User: The target is a transglutaminase-like domain-containing protein from Gammaproteobacteria.

Target sequence: MNSENTTLLYTERQSTEYDDYYRDIPDSVGEIFKVARNIVEHYKGVNKYKISPERYNDIDINQPEVILGRLSNSGVTSITNPIPFEHKLVGHCLTIAIMALDMMRYKNIPSRLRYAYCTYFSQDIYPEQILIEYWCEDRNAWLLGDPSMNQEVLDHNEISVSVDFCDVDTTLSQPIHWVWRQLRQGQLDFTMYRGIHDKQEKRQILEEVARIFVNDLATINNLLLSVYDYVLAPYQSDHLSEELFQYLDEIADEMIASPGCLIAYDESNLIRCQPRVVVRKSVFRKEEQVFEL

Starting minibinder: KQVVEGFFTDAFFEYIDENDIDDDEDFEDVFNEFVDENYDELFDEDDDEDENEELIEFLKDFFKNLYEKAGGDYSKLRQVYLALP

Expert: All structures and binding effects discussed here are computed predictions, not experimental measurements.

User: What does the binder replacement Leu66→Met in helix 3 do?

Expert: It is predicted to leave binding about the same. Leu66 rests against target Val283, while methionine finds no lasting partner, so that contact appears dispensable. The starting design remains the baseline.

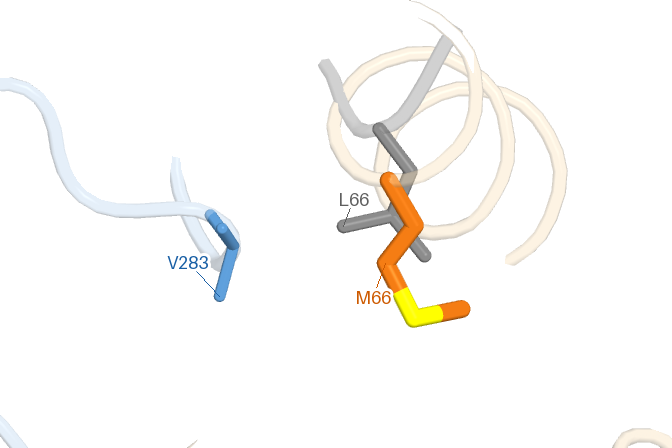
Leu66→Met beside target Val283, with the old side chain gray, the new one orange and target residues blue. Dashes in these pictures mark polar contacts in a single prediction; the description keeps to bonds found in a majority of the models.

User: And Phe58→Tyr, in the same helix?

Expert: This is predicted to weaken binding greatly. Phe58 lies against target Pro53 and Tyr56, but the tyrosine variant cannot be placed reliably. The added hydroxyl may be costly to bury between those rings. Phe58 stays.

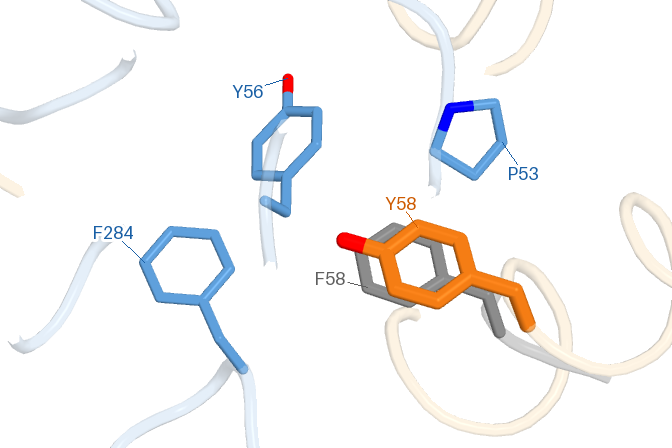
Phe58→Tyr with target Pro53, Tyr56 and Phe284.

User: What about Pro85→Ser, at the binder's C-terminus?

Expert: Serine is predicted to weaken binding. Pro85 hydrogen-bonds through its backbone to target Tyr43 and nestles against target Val227 and Tyr228. The variant's placement is uncertain, perhaps because serine lacks the compact, rigid nonpolar ring. The baseline keeps proline.

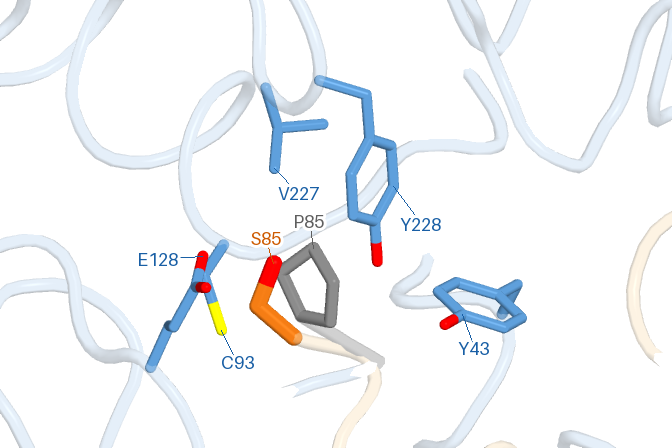
Pro85→Ser near target Tyr43, Val227 and Tyr228.

User: How does Lys76→Glu in helix 4 fare?

Expert: Predicted binding hardly changes, so Lys76 stays. Its salt bridge to target Asp198 gives way to a glancing contact with target Arg194. Elsewhere, binder Val80 gains contact with target Ile196, and binder Asp10 loses its hydrogen bond to target Tyr49. The salt bridge seems inessential.

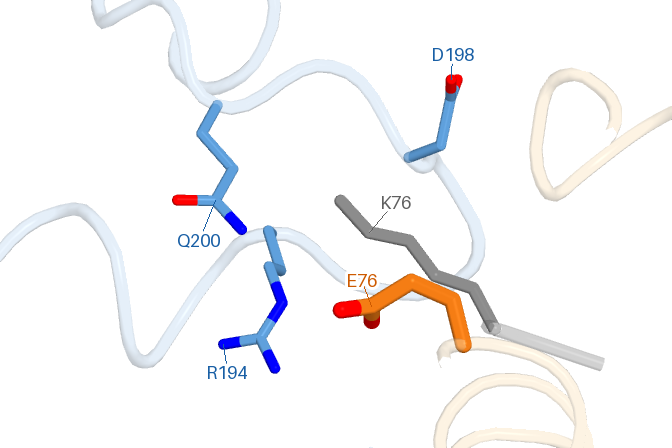
Lys76→Glu with target Arg194, Asp198 and Gln200.

User: What happens with Asp61→Thr in helix 3?

Expert: It is predicted to strengthen binding. Asp61 only grazes target Lys286, whereas threonine settles against both that residue and target Arg285. Its methyl group may suit the hydrocarbon stems of these basic side chains. Binder Phe58 also gains contact with target Phe284. Thr61 joins the baseline.

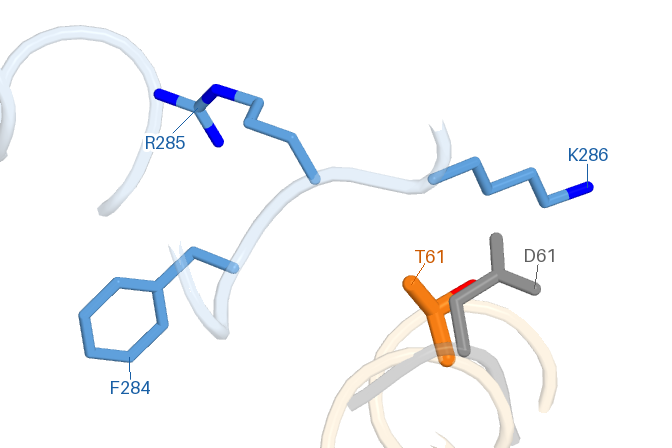
Asp61→Thr beside target Phe284, Arg285 and Lys286.

User: What about Leu66→Lys together with Leu84→Val in the binder's tail?

Expert: The pair is predicted to weaken binding sharply and is dropped. Both leucines touch target Val283, and the Leu84 backbone hydrogen-bonds to target Lys44. The variant has no dependable bound structure. A charge near nonpolar surface or a shorter, beta-branched tail residue could be responsible, but this trial cannot separate them.

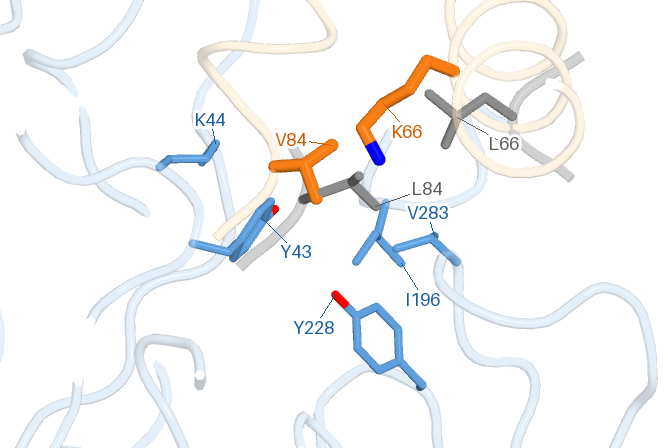
Leu66→Lys and Leu84→Val near target Lys44, Ile196 and Val283.

User: And Glu5→Pro, at the start of helix 1?

Expert: Proline is predicted to strengthen binding and is carried forward. Glu5 touches and hydrogen-bonds to target Tyr56. Proline gives up that bond but fits against target Ser52, Pro53 and Tyr56. The broader packing probably helps, and a helix's first turn generally accommodates proline well.

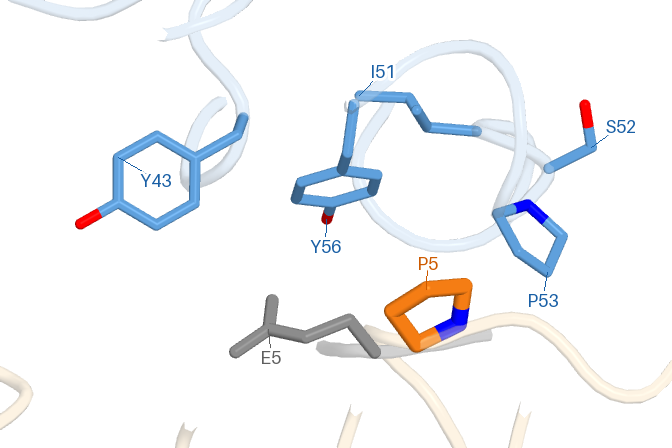
Glu5→Pro with target Ser52, Pro53 and Tyr56.

User: How about Asp10→Leu in helix 1 with Leu82→Glu in helix 4?

Expert: Together they leave predicted binding much as it is, and neither is kept. Leu10 still touches target Tyr49 but loses aspartate's hydrogen bond, while Glu82 preserves the backbone bond to target Lys44. Binder Glu57 gains a salt bridge to target Lys286, and binder Asp73 no longer sits near the like charge of target Asp198. Gains and losses may cancel.

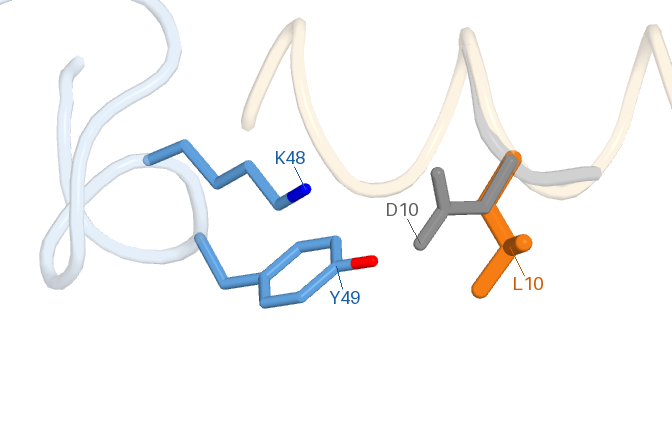
Asp10→Leu beside target Lys48 and Tyr49.

User: What does Lys76→Leu do?

Expert: Binding is predicted to stay level. Leucine loses the salt bridge to target Asp198 and forms no persistent contact, again suggesting that this charge pair adds little. The baseline stands.

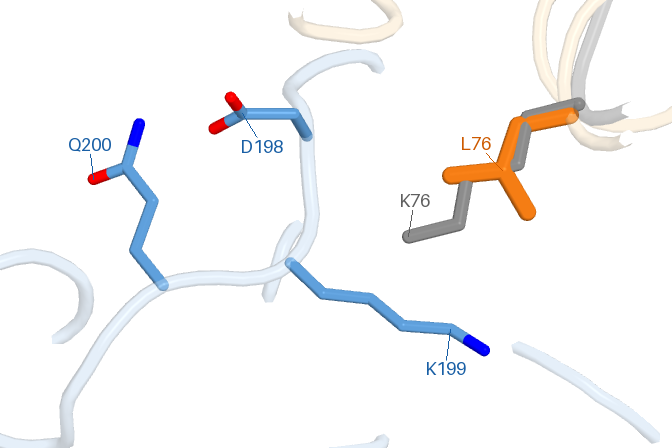
Lys76→Leu with target Asp198, Lys199 and Gln200.

User: And Pro5→Asn combined with Lys69→Gln in helix 3?

Expert: This trial is predicted to weaken binding greatly, so both are discarded. Asn5 hydrogen-bonds to target Tyr56 and the target Ile51 backbone, but loses proline's packing against target Ser52 and Pro53. Gln69 retains lysine's contacts with target Ile196 and His197 but loses target Val283. Lost packing may outweigh the new bonds, though neither replacement can be singled out.

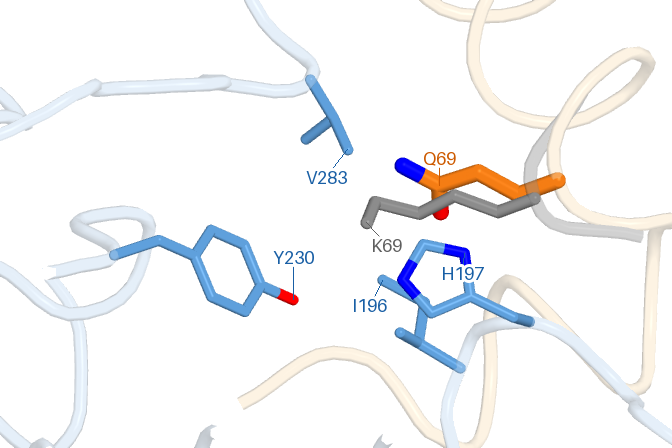
Lys69→Gln near target Ile196, His197 and Val283.

User: What about Leu84→Met?

Expert: Little change in binding is predicted, and Leu84 stays. Methionine keeps the backbone bond to target Lys44 and the contact with target Val283. It also reaches target Ile196, without evident benefit.

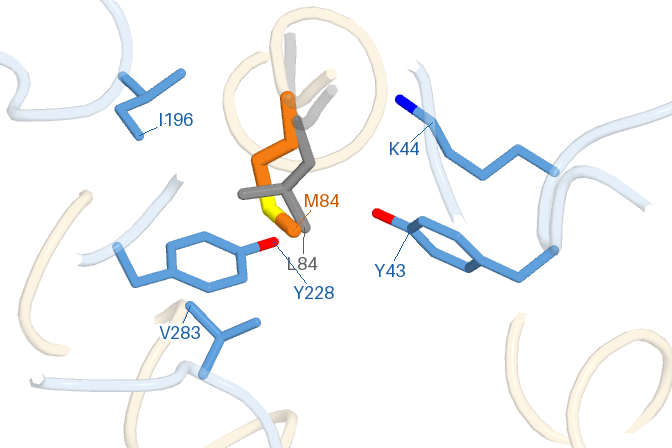
Leu84→Met with target Lys44, Ile196 and Val283.

User: How does Val80→Gln in helix 4 fare with Pro85→Tyr?

Expert: The combination is predicted to weaken binding severely and is not kept. In the baseline, Val80 meets target Ile196, and Pro85 engages target Tyr43 and Val227. The variant cannot be positioned with confidence. Losing proline is a plausible cause, given the serine result, but polar glutamine could contribute too.

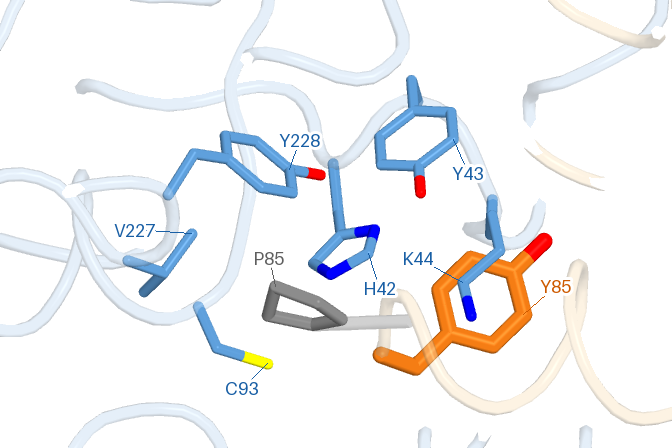
Pro85→Tyr, laid onto the earlier design's pose, near target Tyr43, Val227 and Tyr228.

User: And Glu14→Asp in helix 1?

Expert: Predicted binding is essentially unaffected. Neither side chain holds a contact with the target, which probably explains why shortening it matters so little. Glu14 remains.

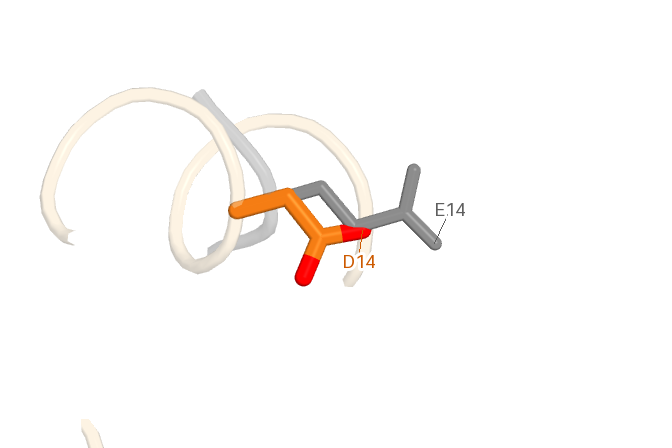
Glu14→Asp, with no target residue close enough to draw.

User: What about Val4→Thr in the N-terminal loop with Phe7→Ile in helix 1?

Expert: These are predicted to strengthen binding, and both enter the baseline. Threonine, similar in shape to valine, keeps the contacts with target Tyr49 and Ile51 and adds a hydrogen bond to that tyrosine's backbone. Ile7 sits against the same tyrosine, which Phe7 only brushes. Either replacement, or both, could supply the gain.

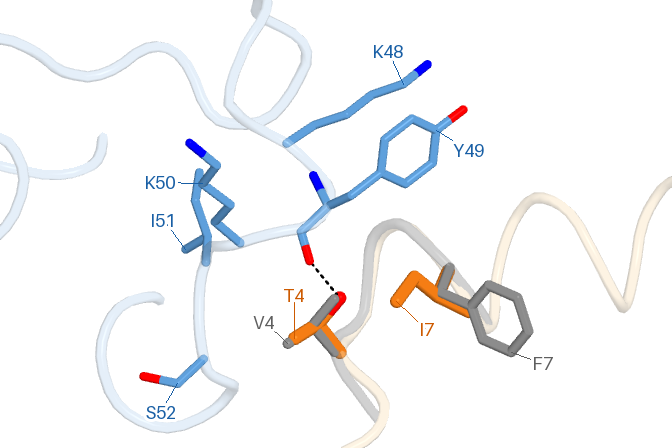
Val4→Thr and Phe7→Ile near target Tyr49, Lys50 and Ile51.

User: What does Lys69→Met do?

Expert: It leaves predicted binding about even and is not adopted. Methionine keeps the contact with target Val283 and trades target Ile196 for His197, suggesting that a positive charge is unnecessary here.

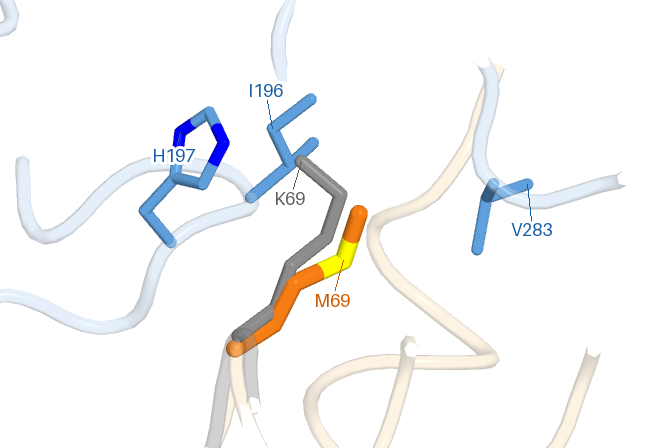
Lys69→Met with target Ile196, His197 and Val283.

User: And Lys69→Met together with Lys76→Leu?

Expert: Again, no clear shift in binding is predicted. Met69 touches target Ile196 and Val283, as lysine does, and Leu76 touches target Asp198 without the salt bridge. Both charges appear dispensable, but the baseline keeps its lysines.

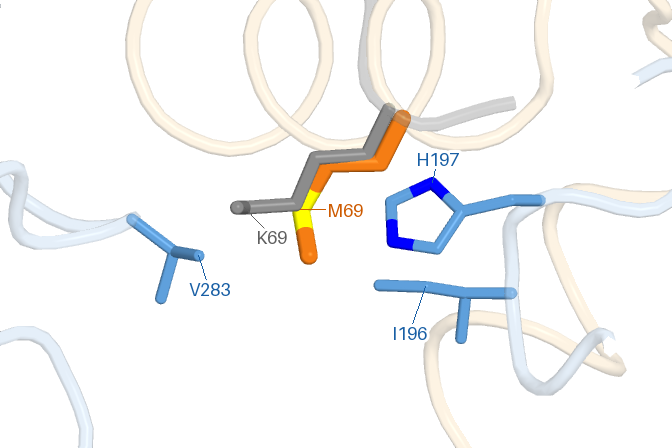
Lys69→Met in the paired trial, beside target Ile196, His197 and Val283.

User: How about Leu82→Phe?

Expert: Binding is predicted to remain similar, so Leu82 stays. Phenylalanine preserves the backbone bond to target Lys44 and adds packing against target Phe121, Ser122 and Pro127. Binder Thr4 also reaches target Lys50, and binder Gln79 hydrogen-bonds to target Arg194. The contacts do not explain the lack of gain.

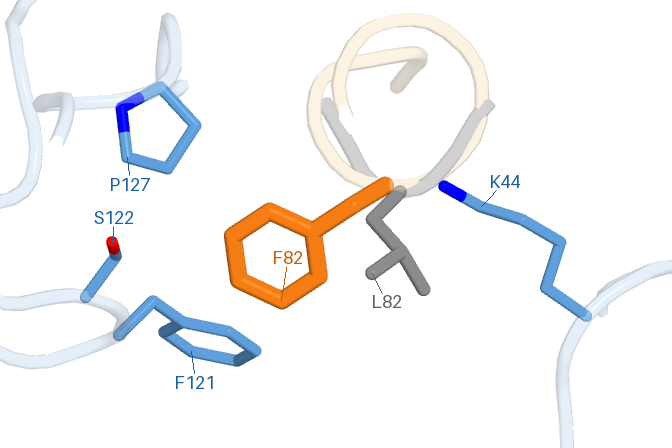
Leu82→Phe with target Lys44, Phe121, Ser122 and Pro127.

User: Which design is best overall, and what does this target want?

Expert: The best carries Val4→Thr, Glu5→Pro, Phe7→Ile and Asp61→Thr. Together they are predicted to strengthen binding greatly over the start, with a confidently modelled interface.

Final sequence: KQVTPGIFTDAFFEYIDENDIDDDEDFEDVFNEFVDENYDELFDEDDDEDENEELIEFLKTFFKNLYEKAGGDYSKLRQVYLALP

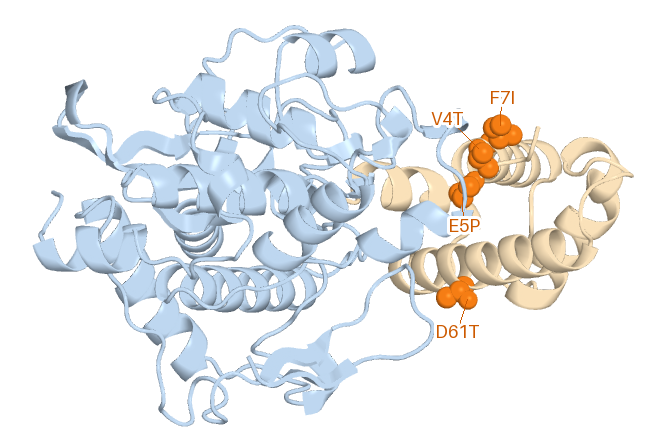
The final complex, with the target pale blue, the binder pale orange and side chains that differ from the start as orange spheres.

The predictions favor compact side chains that fit closely along the target from Tyr49 to Tyr56: proline at binder position 5, and threonine at 4 paired with isoleucine at 7. In helix 3, they favor phenylalanine at 58 against target Tyr56 and Phe284, and threonine at 61 against target Arg285 and Lys286. Binder Phe62 and Asn65 also engage the loop around target Val283, though neither is varied. The binder's tail makes backbone hydrogen bonds to target Tyr43 and Lys44, with proline preferred at 85.

The predictions argue against tyrosine at binder position 58 and serine at 85, and against the pairs Lys66 with Val84, Asn5 with Gln69, and Gln80 with Tyr85. They show little need for charge at 69 or 76, and no clear reward for the extra contacts of phenylalanine at 82 or methionine at 84.